A protein surface that mixes exposed hydrocarbon with charged groups poses a double problem: a partner must cover the nonpolar side chains without stranding the charges away from water. The site considered here, on a rhodanese domain-containing protein from Jeotgalibaca, is of this kind, with phenylalanine and leucine side chains set among lysines and glutamates. The binder is a small helical protein of 72 residues.

Target sequence: MKTFSDIEDHWVEPTISELVKRQIIHFEPSLLFYPEQKITTEQFVSWLVNSCHVRIANQWTYALEKGLAEDYDFVNREKPIERRQAARMVHDTLRIERKEKNEDDWAAAKKLTDLYSCRTCVQHISQVYVKGIIDPVKPTHFDVTGPLTHAEAAVILLRMIDTTKRNPRMKRENTIVNALTPDQATALFEEHKKAQLLDVRSQEEYQESHLPNSVSAPLETMSQLNLEKETPLVLYCQKGFKSQLAAELLIEAGYLHVYTIPGIGTFDYKRL

Starting binder: MSKREKRFFELLKELREILTEESMQNFLDFLENYVKNNPPSDDDFDDMIDVLEFAREMKKRYGGGTEDFFEQ

Here is the predicted structure of the unmutated complex.
């Protein structure tokens, strides 16, 4: 597939190629994409309406009549879109055009410290976050009034229409690795019989000594872990550095319940 | 800046190329909290560098990104 010359080496290129194939983004050999330019509300709405499977002469009339955008958006259409506006438009498009149900459990969005800075945006932001459509700019910061680039907007739109492209980490209530005390880990294992205690140190370190009921899962071989994604995983290593990295990798791989406990070299487990 | 510190920051740059921004920030927050509560020793720096050397090997062997590492 031909692509815009200014994104041939850009990380967004596969996303743009897909959106061009779906006729959401218009491509001609003479056009540039401008991946880092702030997207206007006008341009975002154009791509949004293109995604709705209709050929429309007046895209703003369609967006306004369907409730995908509001009069304020039209009046300010030449300004950069705000992340809260994009969240609202995406959420409304999901509900109205795509008939996608809201997630009943949106508690994971509560970690966003700026979620309530726009009270009317709370549900829109919560839904696009937990559905994995719009990433926060930092783990606990959505940047509610911040702008989007063309590249970011394209990713958002592909994720809206293709659930396989959504960030699986955002669907989970627990999107931050929770450090457990040894007592909390004991309670977890008593409650969840399928939970696994993983030693992510080397095989040699494991064989020399390891925590009772632990399984050797060296960081280097983590890709071979093939458990049900709902399986609670409790990780440890010597001091916590390897286990923290391993936990983040497993969360990115889609594991829903990932925890750490103190490193075997930093806590006296023998006294338990 | 010491040689050990330069090596650490070079390897952090490579880790950022592998993880999502959210995962990278979570890892950085863990490190910041660790250092805040435990002034890092030379052994702590060596352990952190060993972990980050794994990230470099992942990039060399699998090309980058967690998708490539886990085979989807």
């Amino acid at each position: 597939m031909k692509t815009f010359s200014d994104i041939e080496d850009h990380w967004v290129e596969p996303t743009i190629s897909e959106l061009v194939k779906r006729q959401i983004i218009h491509f001609e050999p003479s056009l540039l994409f401008y991946p880092e330019q702030k997207i206007t509300t006008e341009q975002f709405v154009s791509w949004l309406v293109n995604s709705c499977h209709v050929r429309i002469a007046n895209q703003w009339t369609y967006a306004l009549e369907k409730g995908l955008a509001e009069d304020y958006d039209f009046v300010n259409r030449e300004k950069p879109i705000e992340r809260r506006q994009a969240a609202r438009m995406v959420h409304d498009t999901l509900r109205i055009e795509r008939k996608e149900k809201n997630e009943d459990d949106w508690a994971a969005a509560k970690k966003l410290t700026d979620l309530y800075s726009c009270r009317t945006c709370v549900q829109h932001i919560s839904q696009v976050y937990v559905k994995g459509i719009i990433d926060p700019v930092k783990p606990t910061h959505f940047d509610v009034t911040g702008p989007l680039t063309h590249a970011e907007a394209a990713v958002i739109l592909l994720r809206m229409i293709d659930t396989t492209k959504r960030n699986p980490r955002m669907k989970r209530e627990n999107t931050i690795v929770n450090a457990l005390t040894p007592d909390q880990a004991t309670a977890l294992f008593e409650e969840h019989k399928k939970a696994q205690l993983l030693d992510v140190r080397s095989q040699e370190e494991y064989q020399e000594s390891h925590l009772p009921n632990s399984v050797s899962a060296p960081l280097e071989t983590m890709s071979q872990l093939n458990l049900e994604k709902e399986t609670p995983l409790v990780l440890y290593c010597q001091k916590g550095f390897k286990s923290q990295l391993a936990a983040e990798l497993l969360i990115e791989a889609g594991y829903l319940h990932v925890y750490t406990i103190p490193g075997i070299g930093t806590f006296d487990y023998k006294r338990l | 800046m010491s040689k050990r510190e330069k090596r650490f920051f070079e390897l952090l740059k490579e880790l950022r190329e592998i993880l999502t921004e959210e995962s990278m920030q979570n890892f950085l927050d863990f490190l910041e909290n660790y250092v805040k509560n435990n002034p890092p020793s030379d052994d702590d720096f060596d352990d952190m560098i060993d972990v980050l050397e794994f990230a470099r090997e992942m990039k060399k062997r699998y090309g980058g990104g967690t998708e490539d590492f886990f085979e989807q």

Structures and outcomes alike are computed, not measured: every effect described reflects how a predicted interface is rated.

The centre of the site is a target helix bearing Phe241, Lys242, Gln244, Leu245, Glu248, Leu249 and Glu252, with Leu219, Glu220 and Lys239 in nearby loops. The starting binder lays its second and third helices across this surface and adds contacts from its fourth. Residues numbered above 72 always belong to the target, and the rest to the binder unless stated. Each round is compared with the parent sequence, the best design up to that point.

Round 1 introduces Glu21Tyr+Phe69Tyr, and the modelled interface improves greatly. Glu21, in a loop, had no steady contact, whereas Tyr21 rests against Lys111, Thr113 and Glu252. The mutation also removes a negative charge near an acidic part of the target. Phe69 lay against Met222 and Ser223; Tyr69 keeps Ser223 and forms a hydrogen bond to the backbone of Leu219. The binder shifts, so that Thr20 lets go of Glu252 and Met24 settles onto Leu245, Glu248 and Leu249. The gain cannot be divided between the two tyrosines, and both are carried into the new parent sequence.

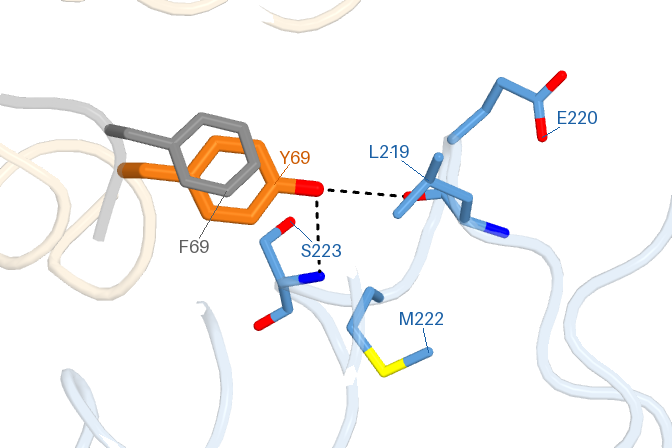
Phe69Tyr near target Leu219, Glu220, Met222 and Ser223, with the old binder laid onto the new pose; the old side chain is gray, the new one orange and the target's residues blue. Here and below, any dashes link polar atoms that lie close in one sampled model; the description keeps to bonds found in a majority of the models.

With Val51Ser+Arg56Glu in round 2, the design is expected to be a much weaker binder. Val51, in the third helix, touched Phe241, Lys242 and Leu245. Serine keeps the first two and bonds to the Lys242 backbone, but loses Leu245, as does Met24. Position 56 has no steady contact with either charge. A hydroxyl is probably a poor replacement for a methyl group in this nonpolar spot, although the charge reversal may contribute.

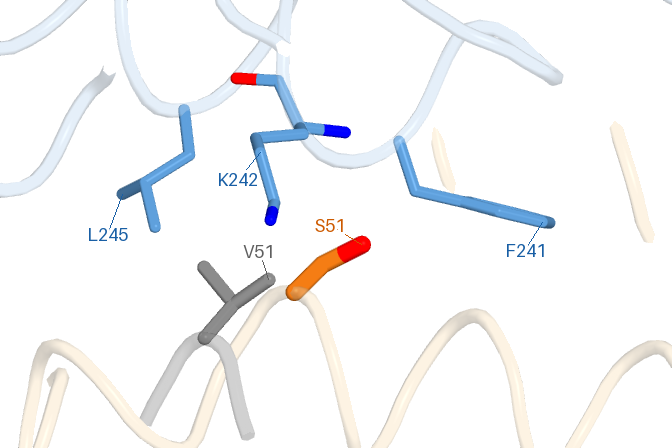
Val51Ser beside target Phe241, Lys242 and Leu245.

Round 3 brings Glu17Ala+Phe27Met, and the modelled interface deteriorates. Position 17, in the first helix, stays clear of the target. The ring of Phe27, in the second helix, spanned Gln244, Leu245 and Glu248, while methionine reaches only Leu245 in a shifted pose. A flexible chain seems to cover this stretch less well than a broad, flat ring.

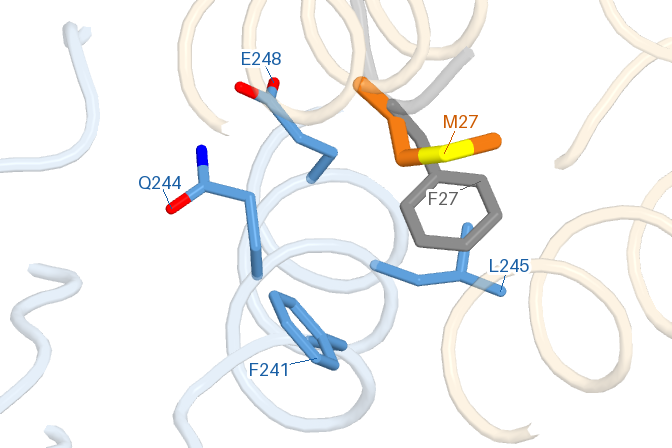
Phe27Met with target Phe241, Gln244, Leu245 and Glu248.

Ile18Val+Ser41Thr+Met58Leu, in round 4, leaves the prediction essentially unchanged. Positions 18 and 41 make no steady contact before or after. The pose moves, but Leu58 meets Leu249 as methionine did, suggesting that either hydrophobic side chain serves. The parent sequence is retained.

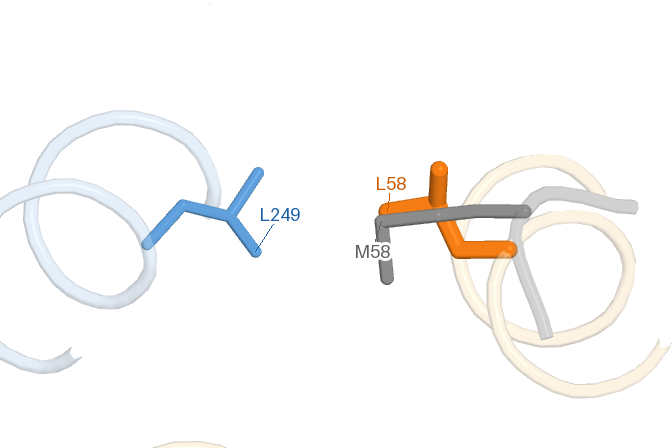
Met58Leu next to target Leu249.

Round 5 tests Asp43Ser+Gln72Arg, with no appreciable effect on the modelled interface. Asp43, in the third helix, only grazed Lys239, and serine forms a hydrogen bond to it. Position 72 remains unengaged. The new bond may add little because the lysine already has salt bridges to Asp44 and Asp47. Neither mutation is kept.

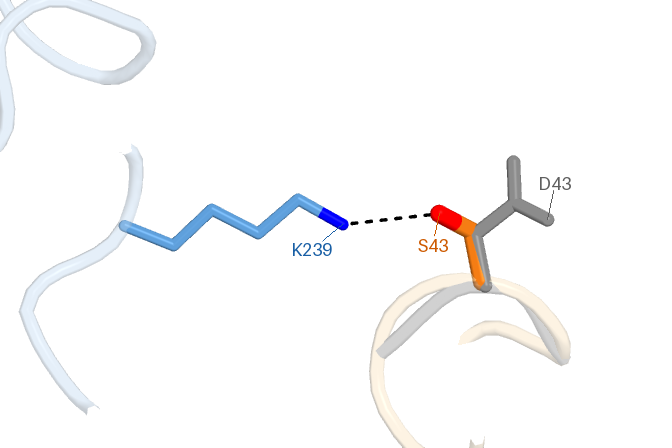
Asp43Ser and target Lys239, with the old binder laid onto the new pose.

In round 6, Glu17Trp+Met24Lys+Phe30Asn makes the modelled interface deteriorate sharply. The binder shifts, and the formerly idle position 17 now meets the target's Trp11, Glu152, Val155 and Ile156, with a backbone hydrogen bond to Arg159. Lys24 trades methionine's packing against Leu245, Glu248 and Leu249 for a salt bridge to Glu252, and Asn30 scarcely reaches Gln244, which Phe30 covered. The new contacts apparently cannot repay the loss of nonpolar cover along the central helix.

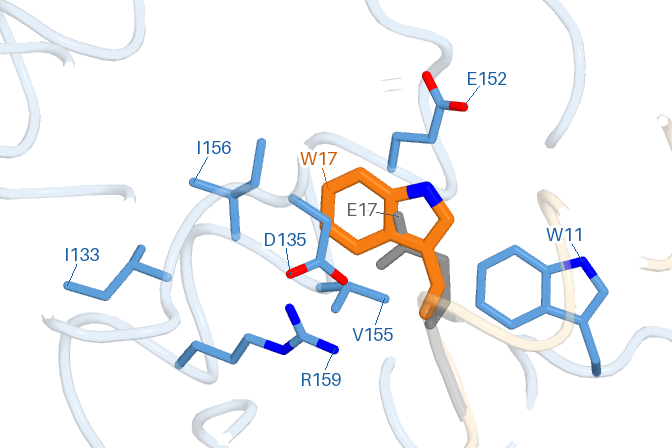
Glu17Trp among the target's Trp11, Ile133, Asp135, Glu152, Val155, Ile156 and Arg159, with the old binder laid onto the new pose.

Round 7 tries Phe27Leu+Leu31Val, and a far weaker binder is expected. Leu27 holds Gln244 and Leu245 but not Glu248, and Val31 no longer reaches Phe241. As the pose adjusts, Phe30 moves onto Phe241, but Asp44 leaves it and Met24 loses Glu248 and Leu249. Both mutations preserve hydrophobic character, so the likely problem is reduced size and altered shape. Valine also favors helices less than leucine does.

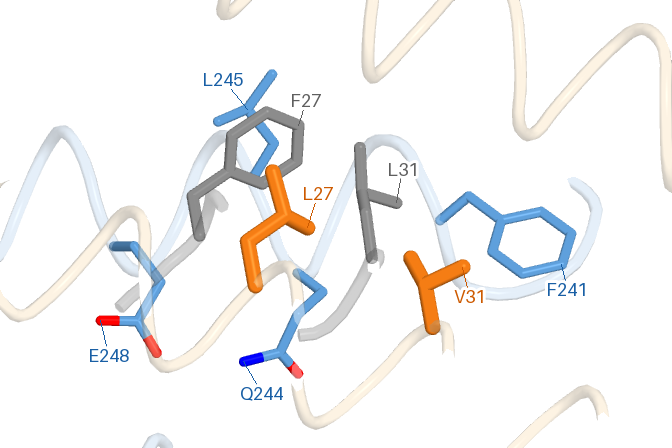
Phe27Leu+Leu31Val facing target Phe241, Gln244, Leu245 and Glu248.

Under Tyr21Ser+Val51Ser+Glu67Asp, in round 8, the modelled interface deteriorates severely. The binder cannot be placed reliably, so only the old contacts offer clues. The mutations remove the ring that lay against Lys111, Thr113 and Glu252 and the valine beside Phe241 and Leu245, while leaving a negative charge at position 67, which sat close to Glu252. Ser51 has now accompanied two large losses, though never alone.

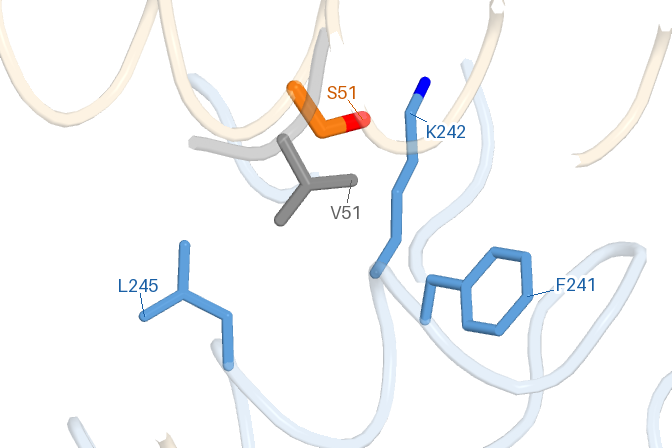
Val51Ser with target Phe241, Lys242 and Leu245, the variant laid onto the parent's pose.

Ser41Thr+Ala55Ile follows in round 9 and is expected to give a much weaker binder. Again the prediction settles on no trustworthy arrangement. Thr41 was part of the neutral round 4, so suspicion falls on position 55 in the third helix. Alanine there just brushed Leu245, and a bulky, branched isoleucine may crowd either that leucine or the binder's own helices.

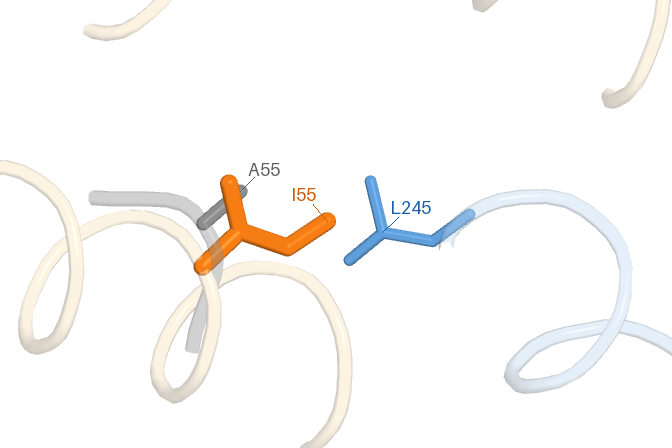
Ala55Ile near target Leu245, the variant laid onto the parent's pose.

Round 10 makes Asn26Leu+Tyr34Asp, and the modelled interface deteriorates badly. How this variant would dock is uncertain. In the parent sequence, Asn26 lay at the fringe of Glu248 and Tyr34 rested on Phe241. Replacing an aromatic partner of Phe241 with a short carboxylate is a plausible cause, but leucine beside a glutamate could also be unfavorable.

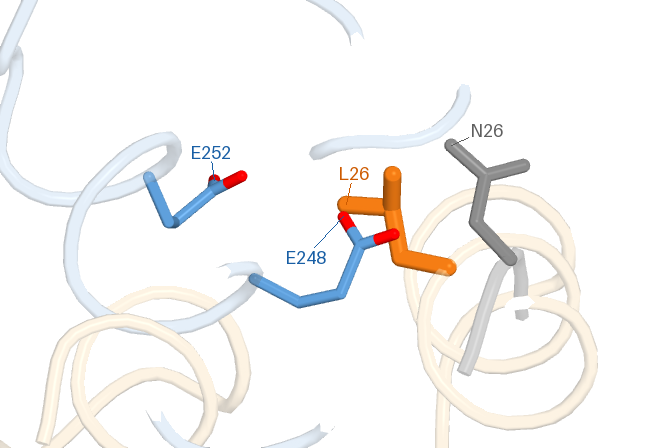
Asn26Leu near target Glu248 and Glu252, the variant laid onto the parent's pose.

The round 11 variant, Tyr21Gln+Phe30Met+Tyr69Trp, is expected to bind far more weakly. Gln21 offers a hydrogen bond to Glu252 in place of tyrosine's broad packing. Met30 keeps Gln244 and adds Thr175, while Trp69 loses both Leu219 and Ser223. In the shifted pose, Val51 parts from Phe241 and Met58 from Leu249. The nonpolar centre thus appears to loosen, though no single mutation can be blamed.

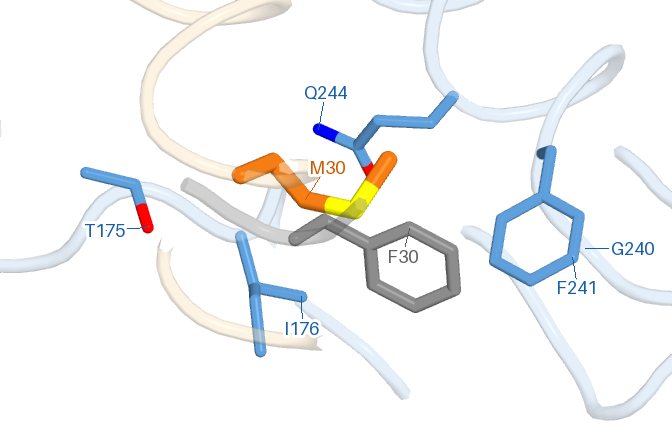
Phe30Met with target Thr175, Ile176, Gly240, Phe241 and Gln244.

Round 12 combines Phe30Val+Tyr69Phe+Gln72Tyr, and the modelled interface deteriorates. Val30 still touches Gln244, and Tyr72 finds no steady partner. The restored Phe69 lacks the bond to Leu219 but lies against Met222, Ser223 and Leu249 as the binder moves. The lost hydroxyl or the smaller side chain at position 30 could be responsible; the contacts do not decide between them.

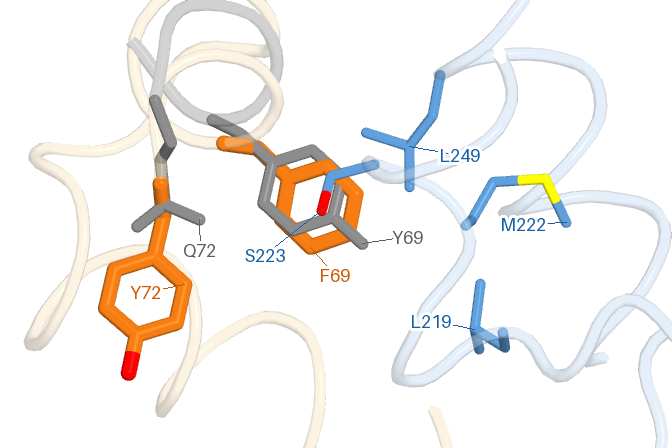
Tyr69Phe+Gln72Tyr with target Leu219, Met222, Ser223 and Leu249, the old binder laid onto the new pose.

Phe30Leu+Phe70Glu, in round 13, produces a steep deterioration of the modelled interface. The pose changes, with Leu30 still on Gln244. Phe70, in the fourth helix, had nestled among Met222, Ser223, Leu249, Leu250 and Ala253, and glutamate keeps none of these contacts. A carboxylate is ill suited to such a nonpolar patch, but this pair cannot show whether that loss or the missing ring at position 30 matters more.

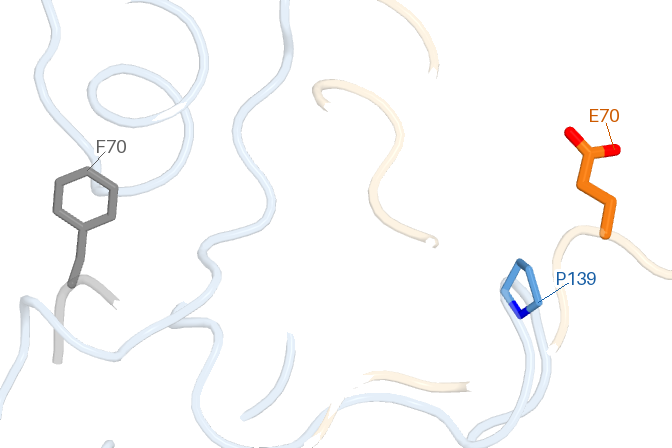
Phe70Glu and target Pro139, with the old binder laid onto the new pose.

In round 14, Phe54Asn+Tyr69Ala is expected to be a much weaker binder. Phe54, in the third helix, bridged Leu219, Glu220 and Leu245, whereas asparagine only skims Lys242. Ala69 makes no steady contact. The binder slides, Tyr21 yields Glu252 to Thr20, and Met24 leaves Leu245 and Glu248. A small polar residue probably cannot replace the ring joining the target's loop to its helix, although the alanine may share the cost.

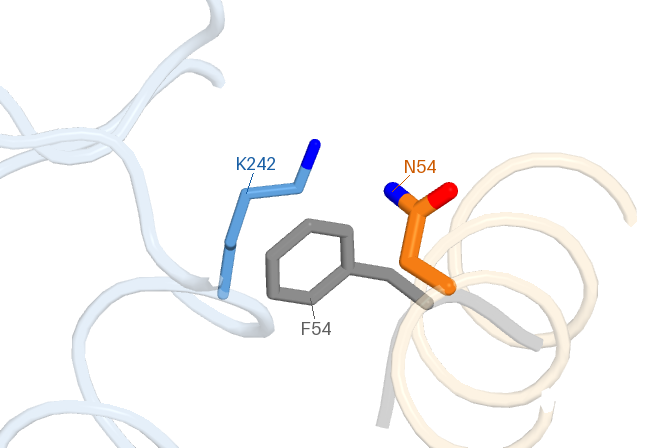
Phe54Asn near target Lys242, with the old binder laid onto the new pose.

Round 15 pairs Tyr69Gln+Phe70Glu, and the modelled interface holds about level. Both positions lose all steady contact, the pose shifts, and Tyr21 picks up Asn167. The contacts do not explain why so much packing can be given up. The result does suggest that these two rings are dispensable, and it points toward Phe30Leu in round 13 and Phe54Asn in round 14 as the likelier liabilities. The parent sequence stays.

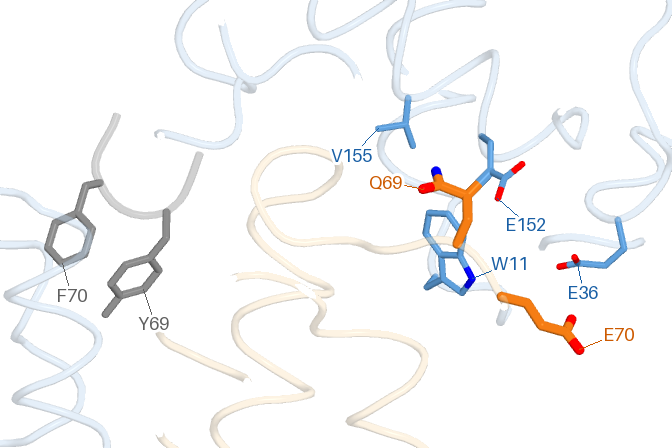
Tyr69Gln+Phe70Glu with the target's Trp11, Glu36, Glu152 and Val155, the old binder laid onto the new pose.

With Asp43Ser+Met58Leu+Tyr69Glu in round 16, the modelled interface improves. Ser43 again bonds to Lys239, and Leu58 maintains the contact with Leu249. Glu69 gives up Leu219 and Ser223 without finding another partner. In the new pose, Phe70 leaves Ser223 and Leu249, and Met24 leaves Glu248. Ser43 and Leu58 each appeared in neutral rounds, so the gain may come from Glu69 or from the combination; the contacts give no clear reason. All three mutations are kept.

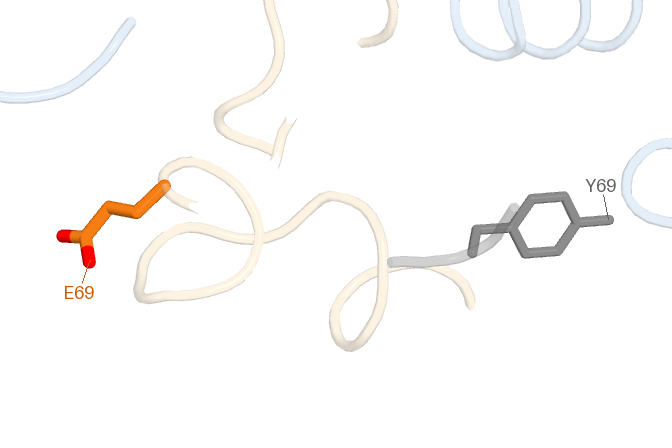
Tyr69Glu, with the old binder laid onto the new pose and no target residue close enough to be drawn.

This variant is the best overall. It differs from the start by Glu21Tyr+Asp43Ser+Met58Leu+Phe69Glu, has a confidently predicted interface, and is expected to be a much stronger binder.

Final binder: MSKREKRFFELLKELREILTYESMQNFLDFLENYVKNNPPSDSDFDDMIDVLEFARELKKRYGGGTEDEFEQ

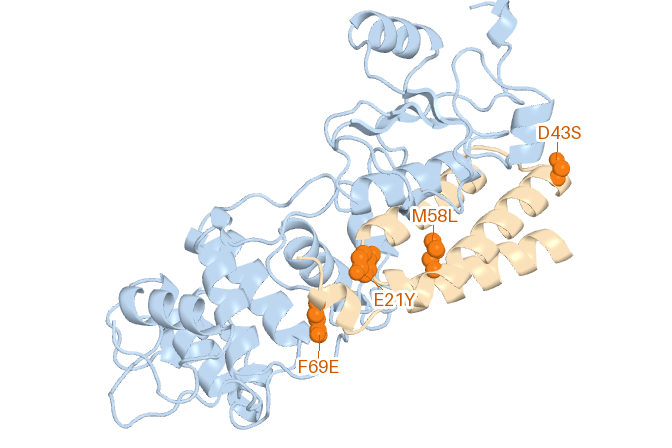
The whole final complex, with the target pale blue, the binder pale orange and the side chains that differ from the start as orange spheres.

The predictions favor close nonpolar cover of the target's central helix by the binder's second and third helices, with the caveat that every round changes several residues. Phe241 is enclosed by Leu31, Tyr34, Met48 and Val51. Aromatic rings are preferred at position 27 over Gln244 and Leu245, at 30 beside Gln244, and at 54 between Leu219 and Leu245. Met24 covers Leu245 and Leu249, and either leucine or methionine at 58 meets Leu249. At one rim, Asp44 and Asp47 pair with Lys239, joined by Ser43. At the other, Tyr21 and Tyr62 lie against Glu252 while Ser23 bonds to it. Positions 69 and 70 can accept polar side chains in some combinations. The changes to avoid, on these predictions, are shrinking the central hydrophobic residues or Tyr21, adding bulk at Ala55, and trading nonpolar packing at positions 24 or 51 for a single salt bridge or hydrogen bond.